# Side-chain swaps in a nanobody against holo-[acyl-carrier-protein] synthase

The target is a bacterial holo-[acyl-carrier-protein] synthase, the enzyme that attaches a phosphopantetheine arm to acyl carrier protein. The site considered here comprises part of a helix, the strands on either side of it and a connecting loop.

Target sequence: MILGLGLDVAEIPRIRDSLARFGERFIRRVLTEAEAAGMPANDPASYVAARFAAKEAAAKALGTGFAQGVTQTSIEVVNLPSGAPQLRLHGKALEIASAMGVEKMHISLTHGRDIAAATVILEGAA

The binder is a 114-residue nanobody, numbered sequentially along its chain rather than by an antibody scheme.

Starting sequence: QVQLVESGGGLVQAEGSLRLSCLVSGDIFDTSILGWYRQAPGKQREFVARIVNPEFTKYADSVRGRFTISKDNSKKTLYLQMGSLQPEDTAVYYCRLFLHPDYWGQGTQVTVSS

The two are predicted to dock like this:
């Protein structure tokens, strides 16, 4: 059973501008320590934009947005050895997913030249 | 690599008590929902209990009031304290770690005799 669905688009130039203007402060607000450690040295804006979109999509799927104690660092994107992305939830986001009855999370990420997009599906028991 | 190792199953008389343990290897203990499921002969696997933290637990109606789920983050261990056991509680009990990744233990047999 699908319990939640989220889709979001992030504009890479806006993310690049935020990185230029706010630097590490913006990174710490948006990315977990593990995500920040994975930032590429070359063109980090696409990497950050994809995660920004993923966290927005996840927050929409949870039905909270970034409220009820859910923050951008409560939602983490982890790459499997295969390179496939997965979501991990921390703190209040994890509690909310449990209360909803979420058993599996699905994520897809893509980006082009100027945008990154993410979709998240939260699945409960069949 | 994540491994879930259950222990503490066995034979117990009705109205008895048993404590199951599940040791979780790997770095994902704190970012997962942990739970117990069971499967009696000829039945589908069913939910027993799950925990996120001590203030956020859920139980199946059939075990509420008799079973208590808990965890020890320092030992990376999930527990199920089972009290007032009845023959219908006879099953293989499985530890589960879910959301990401979704793992199951191998199971531990609990047999409640009348």
């Amino acid at each position: 059973m699908i319990l939640g669905l989220g889709l979001d688009v992030a504009e890479i130039p806006r993310i690049r501008d935020s990185l230029a203007r706010f630097g590490e402060r913006f990174i710490r607000r948006v990315l977990t320590e593990a995500e920040a450690a994975g930032m590429p040295a070359n063109d980090p804006a696409s990497y950050v934009a994809a995660r920004f979109a993923a966290k927005e999509a996840a927050a929409k799927a949870l039905g909270t947005g970034f409220a009820q104690g859910v923050t951008q660092t409560s939602i983490e994107v982890v790459n499997l050895p295969s390179g496939a992305p997965q979501l991990r939830l921390h703190g209040k986001a994890l509690e909310i997913a449990s209360a909803m009855g979420v058993e599996k999370m699905h994520i897809s990420l893509t980006h082009g030249r100027d945008i990154a997009a993410a979709t998240v599906i939260l699945e409960g028991a069949a | 690599q994540v491994q879930l190792v259950e222990s503490g199953g066995g034979l117990v008389q009705a109205e008895g008590s048993l404590r199951l343990s599940c040791l979780v290897s790997g770095d994902i203990f704190d970012t997962s929902i942990l739970g117990w499921y069971r499967q009696a002969p000829g039945k589908q696997r069913e939910f027993v209990a799950r925990i996120v933290n001590p203030e956020f637990t859920k139980y199946a109606d059939s075990v509420r009031g008799r079973f208590t789920i808990s965890k020890d983050n320092s030992k990376k261990t999930l527990y199920l304290q089972m009290g007032s056991l009845q023959p219908e509680d006879t099953a293989v009990y499985y530890c589960r770690l879910f959301l990401h990744p979704d793992y199951w233990g191998q199971g531990t047999q609990v047999t409640v005799s009348s």

All structures and binding effects here are model predictions, and experiments might show otherwise. Each design is made from the best one so far, called the current lead, and is compared with it.

## The CDR3 loop and the target's strands

The first design swaps P101Y in the binder's CDR3, and predicted affinity rises sharply. The starting nanobody has no reliably modelled binding position, whereas this design settles on the target, with Y101 just grazing the target's R88. So light a contact does not explain so large a gain. Removing proline may free the loop's backbone to take a more suitable shape. This design becomes the current lead.

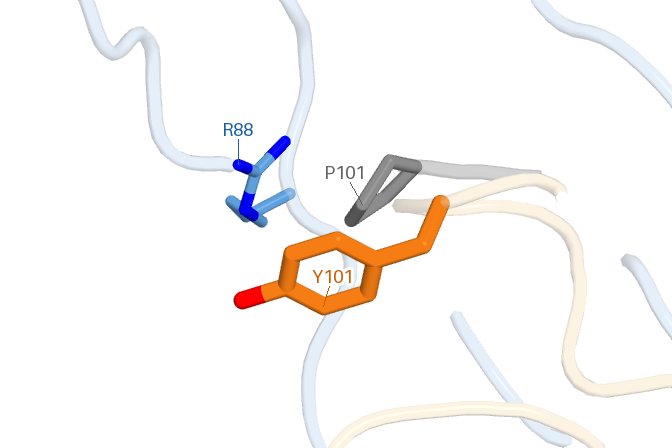
The P101Y swap beside target R88, with the old side chain in gray, the new one in orange and the target in blue. Each close-up shows one of several predicted models, with close polar atoms joined by dashes; the text counts only contacts that most of the models share.

## The target's helix and neighbouring strand

The paired swaps I33T in CDR1 and K58P in CDR2 are predicted to be severely damaging. The binder's I33 rests against L94 and S98 of the target helix, which the smaller, more polar threonine only brushes. The binder's K58 hydrogen-bonds to the backbone of target A99, while proline makes no lasting contact. Binder L99 also loses its contact with target K104. Either swap could be responsible, and neither is kept.

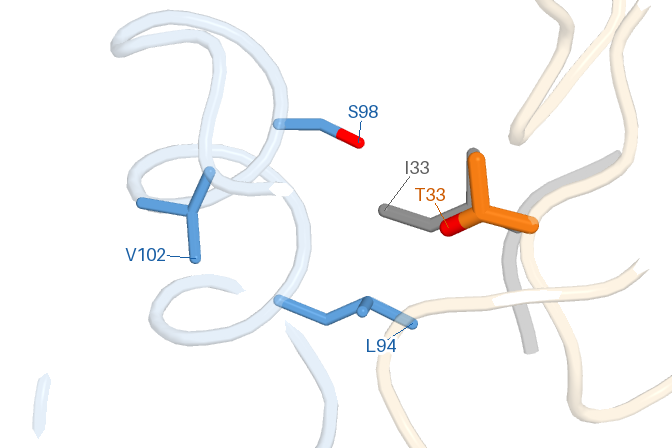
The I33T swap with target L94, S98 and V102.

With L99M in CDR3, predicted affinity falls. The binder's leucine lies against target V102, E103, K104 and M105. Methionine keeps V102 and M105, reaches A97 and S98, and forms a backbone-to-backbone hydrogen bond with E103. Elsewhere, binder F56 gains contact with target A99 and binder D102 forms a salt bridge with target K104, but binder I33 and R50 lose their packing on target S98 and G101, respectively. The longer, flexible chain may shift the interface at a net cost, and leucine stays for now.

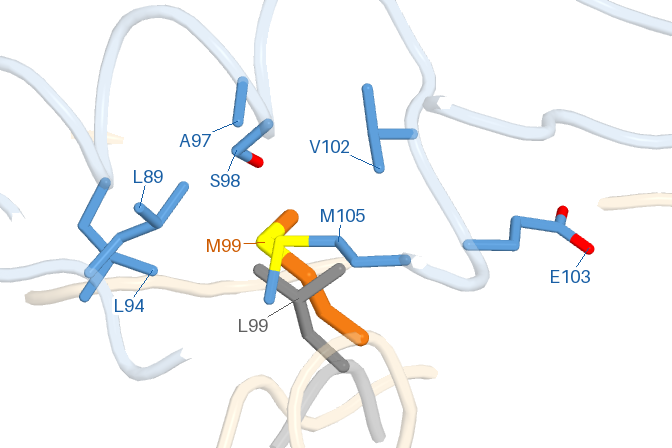
The L99M swap among target L94, A97, S98, V102, E103 and M105.

The CDR2 swap N53P is expected to reduce affinity greatly. The binder's asparagine hydrogen-bonds to target E95, whereas proline has no donor to offer and leans on target L94 instead. Binder I33, R50 and F56 also lose their respective contacts with target S98, G101 and E95. The missing bond and a stiffer backbone probably both disturb the fit along the helix, so the lead retains N53.

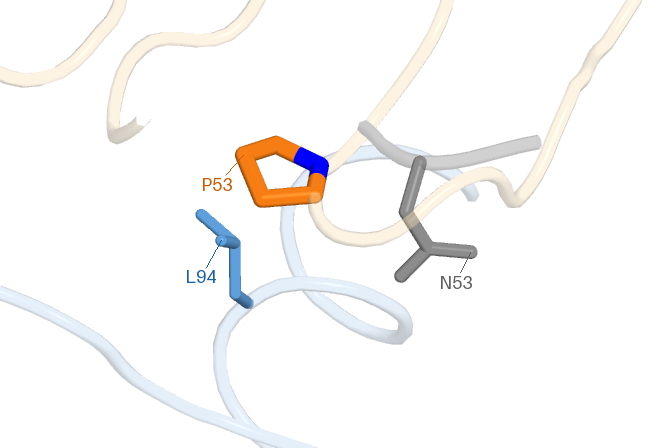
The N53P swap near target L94, with the old binder superimposed on the new pose.

Combining F56Y in CDR2 with L99F in CDR3 is predicted to impair binding severely. In the lead, binder F56 packs against target E95, and binder L99 against the stretch from V102 to M105. After the swaps, the model cannot place the binder with confidence, leaving no new contacts to interpret. Both side chains grow, so crowding is plausible, but their effects cannot be separated. The pair is discarded.

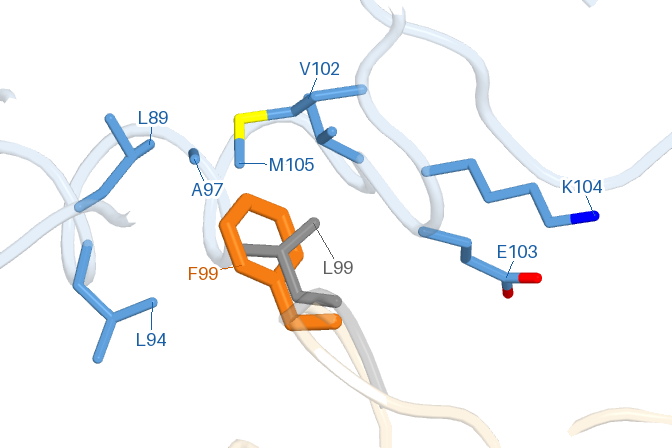
The L99F swap with target L89, L94 and V102 through M105.

## The strand around target R88 and the adjoining loops

Predicted affinity increases with H100N in CDR3. The binder's histidine packs against target R88 and L89 and hydrogen-bonds to the L89 backbone. Asparagine preserves all of this and adds a hydrogen bond from its own backbone to R88, while neighbouring Y101 now rests properly on that arginine. The smaller amide seems to let the loop sit more snugly against the strand. This design becomes the current lead.

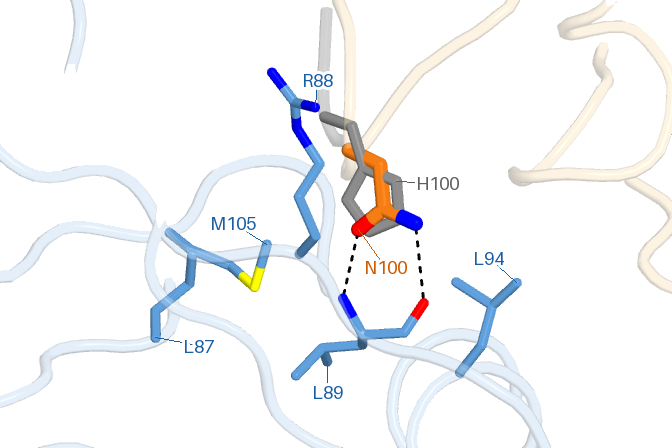
The H100N swap beside target L87, R88 and L89.

The CDR1 swap D30S is predicted to be damaging. Neither aspartate nor serine makes a persistent contact with the target, yet binder V52 loses its packing on target L94, and binder N100 its packing on target L89. The effect appears indirect, perhaps arising through the shape of CDR1, and the contacts do not reveal its cause. D30 is retained.

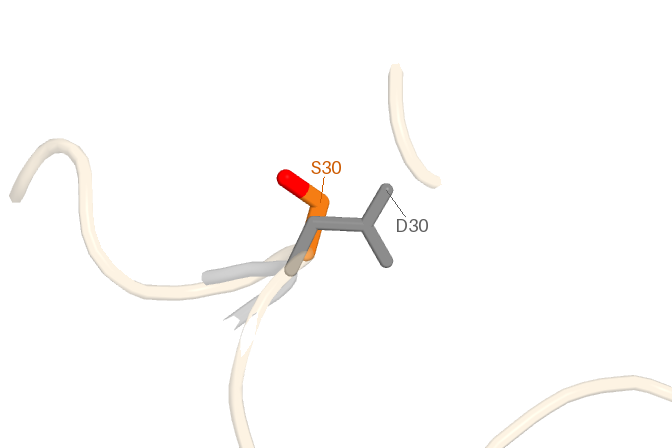
The D30S swap, with no target residue near enough to be drawn.

## Around target E103

When R96Y and F98Y are made together in CDR3, predicted affinity falls steeply. In the lead, both binder residues engage target E103, R96 through a salt bridge and F98 through packing. The double swap yields no dependable model of the complex. Tyrosine cannot replace arginine's positive charge opposite the glutamate, which makes R96Y the likelier cause, although this design alone cannot establish that. The lead is unchanged.

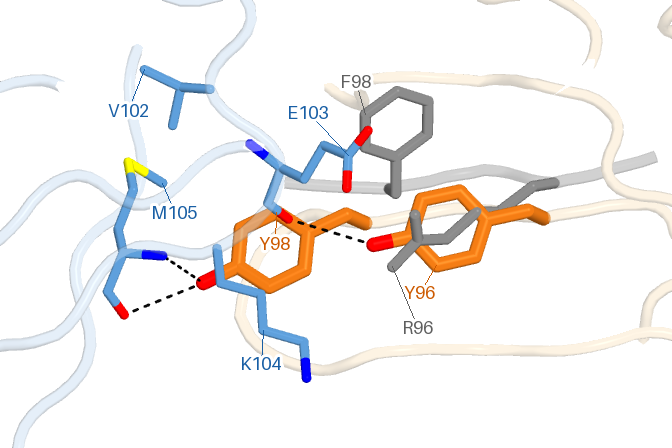
The R96Y and F98Y swaps with target V102, E103, K104 and M105.

## Polar contacts on the strand and helix

N100D is expected to reduce affinity substantially. The binder's aspartate forms a salt bridge with target R88 and still packs against it, but its backbone now bonds to target Q86 rather than R88. The packing and backbone hydrogen bond at target L89 disappear, as do the contacts of binder Y101 with target R88 and binder Y37 with target E103. Unlike asparagine, a charged aspartate side chain cannot donate a hydrogen bond, and the new charge pair apparently fails to compensate. N100 stays.

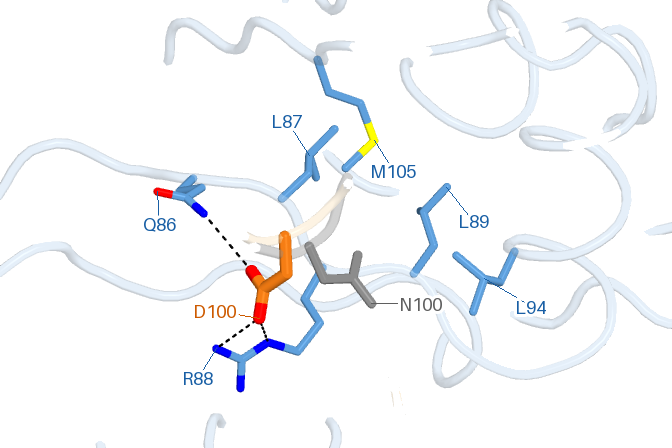
The N100D swap beside target Q86, L87, R88 and L89.

The CDR2 swap F56N is predicted to be advantageous. Both the old and the new binder residue pack against target E95, so the contacts offer no clear explanation. A small amide may simply suit this charged, polar stretch of helix better than a large hydrophobic ring. The swap is carried forward into the current lead.

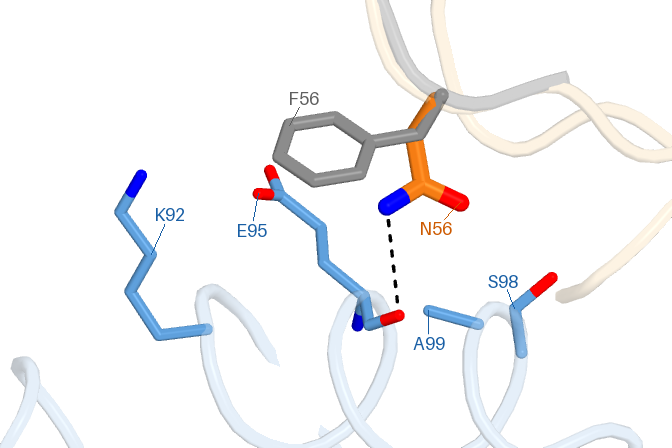
The F56N swap near target K92, E95, S98 and A99.

## Between the helix and target M105

Together, K58I in CDR2 and L99V in CDR3 are predicted to improve binding. Binder K58, which by this stage packs against target G101, gives way to an isoleucine that only skims target S98. At binder position 99, valine keeps the hydrophobic contacts with target V102 and M105 but gives up E103 and K104.

The surrounding contacts rearrange as well. Binder R50 leaves target G101, the V102 backbone and a salt bridge with E103, and instead hydrogen-bonds to both the side chain and the backbone of target S98. Binder V52 gains packing on target E95. A better seat on the helix may outweigh the losses, though neither swap can take the credit alone. Both enter the current lead.

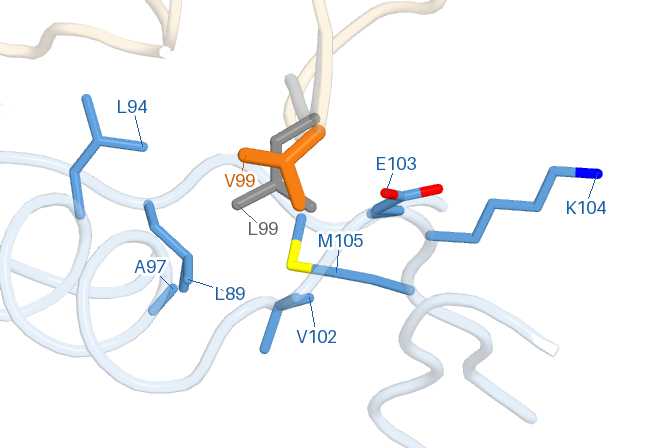
The L99V swap among target L89, L94, A97, V102 and M105.

## CDR3 and CDR1 along the strands and helix

On restoring histidine with N100H, predicted affinity decreases. The binder's histidine packs on target R88 and L89 and keeps the hydrogen bond to the L89 backbone, while binder V99 gains contact with target E103 and K104. However, the bond from the binder's backbone to R88 is lost. That bond accompanies the favored residue in both comparisons of histidine with asparagine, suggesting that it matters more than the extra packing. The lead keeps N100.

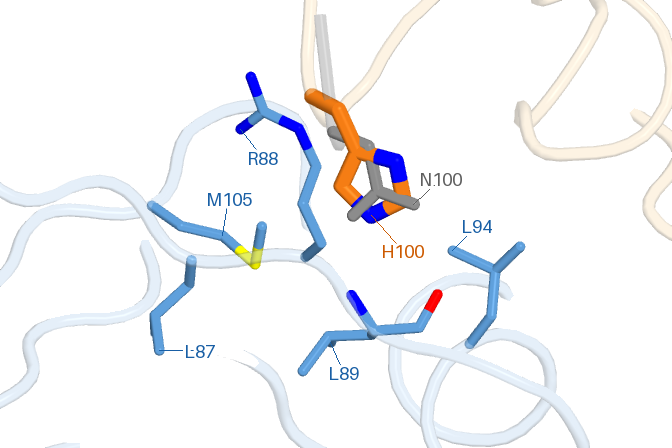
The N100H swap with target L87, R88, L89 and M105.

F98Y on its own is predicted to be tolerated, with essentially no change in affinity. The binder's tyrosine packs against target E103 just as phenylalanine does, and its hydroxyl brings no evident benefit. This points further to R96Y as the source of the earlier paired loss, although the lead has changed since then. F98 remains.

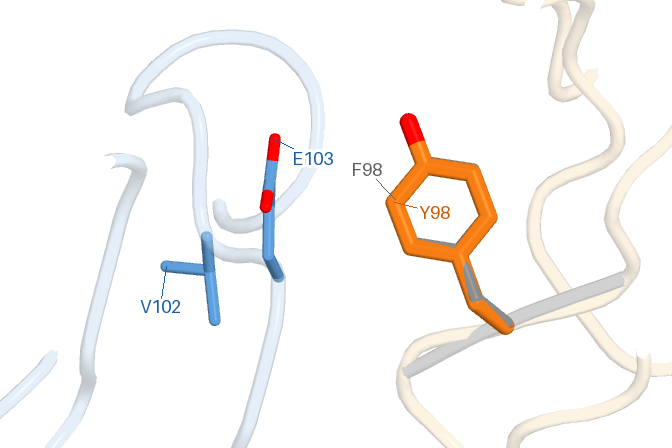
The F98Y swap beside target V102 and E103.

With S32A in CDR1, predicted affinity drops markedly. The binder's serine makes only glancing contact with target L94, and alanine makes none that persists. Binder R50 loses its hydrogen bond to the side chain of target S98, while binder V99 gains packing on target L94 and E103 and a backbone-to-backbone bond with E103. The serine's own contact is too slight to account for the drop, so its hydroxyl may instead help organize the binder's loops. S32 is kept.

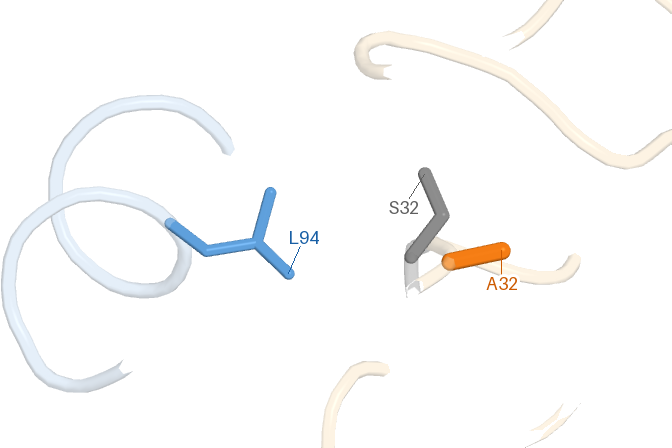
The S32A swap near target L94.

The CDR3 swap N100E is expected to reduce affinity. The binder's glutamate forms a salt bridge with target R88, hydrogen-bonds to target Q86 and packs against both. Binder T31 gains contact with R88, and binder V99 with target E103 and K104. However, both of asparagine's hydrogen bonds, to R88 and to the L89 backbone, are gone, and binder Y101 slips off R88. As with aspartate, the charge pair seems a poor exchange for those bonds, and the lead stands.

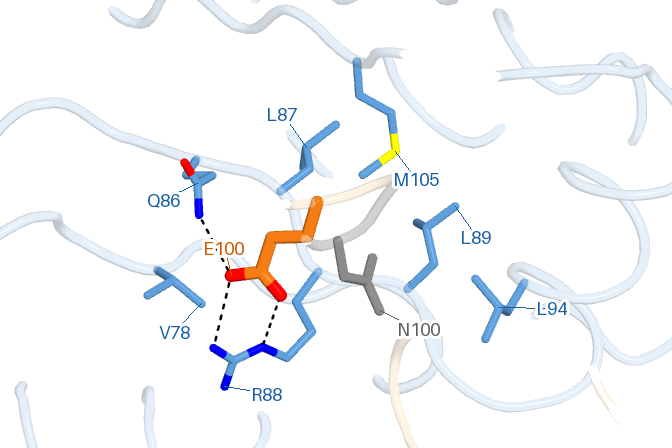
The N100E swap with target V78, Q86, R88 and L89.

V99S in CDR3 is predicted to impair binding drastically. The binder's valine sits against the nonpolar side chains of target V102 and M105, whereas with serine the model finds no convincing binding position. A small, polar residue presumably leaves this hydrophobic patch poorly covered. Valine is retained.

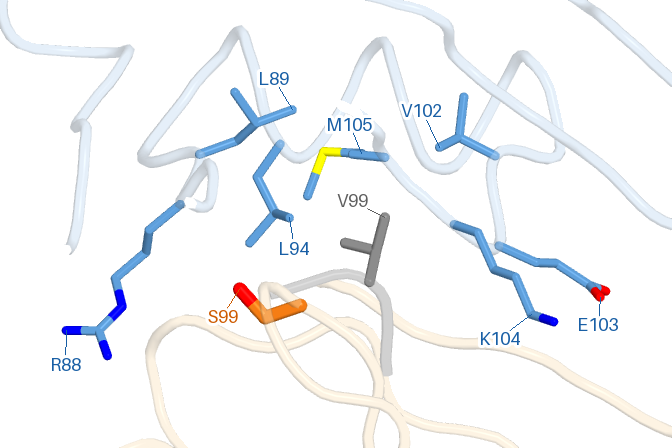
The V99S swap among target L89, L94, V102 and M105.

## The overall best design

The best design carries F56N, K58I, L99V, H100N and P101Y. Its predicted binding is far better than that of the starting nanobody, and its interface is modelled with confidence.

Final sequence: QVQLVESGGGLVQAEGSLRLSCLVSGDIFDTSILGWYRQAPGKQREFVARIVNPENTIYADSVRGRFTISKDNSKKTLYLQMGSLQPEDTAVYYCRLFVNYDYWGQGTQVTVSS

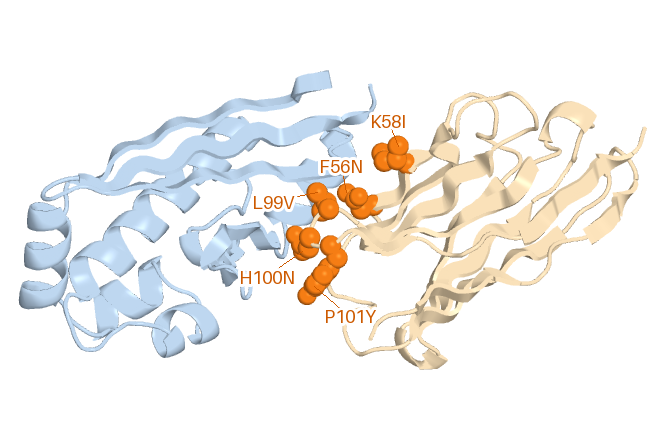
The whole final complex, with the target in pale blue, the binder in pale orange and side chains that differ from the start as orange spheres.

## What the predictions favor at this site

Along the target helix, the predictions favor hydrophobic packing bordered by hydrogen bonds. Binder I33 covers target L94 and S98, and binder V52 covers L94 and E95. Binder N53 bonds to target E95, while binder R50 and N56 both bond to target S98 in the final model. Asparagine is preferred to phenylalanine at binder position 56.

Target E103 is met by a positive charge from binder R96, a hydrogen bond from framework Y37 and an aromatic ring at binder position 98, where phenylalanine and tyrosine serve about equally. Target V102 and M105 call for a compact, branched hydrophobic residue at binder position 99, with valine favored in combination with I58. At target R88 and L89, the preference is for neutral asparagine at binder position 100, flanked by tyrosine at 101.

The predictions argue against proline at binder positions 53 and 101, methionine or serine at 99, and histidine at 100. They also disfavor acidic residues at 100, even though these pair with target R88. Binder D30 and S32 are best left alone, since replacing them lowers predicted affinity despite their having little or no direct contact with the target.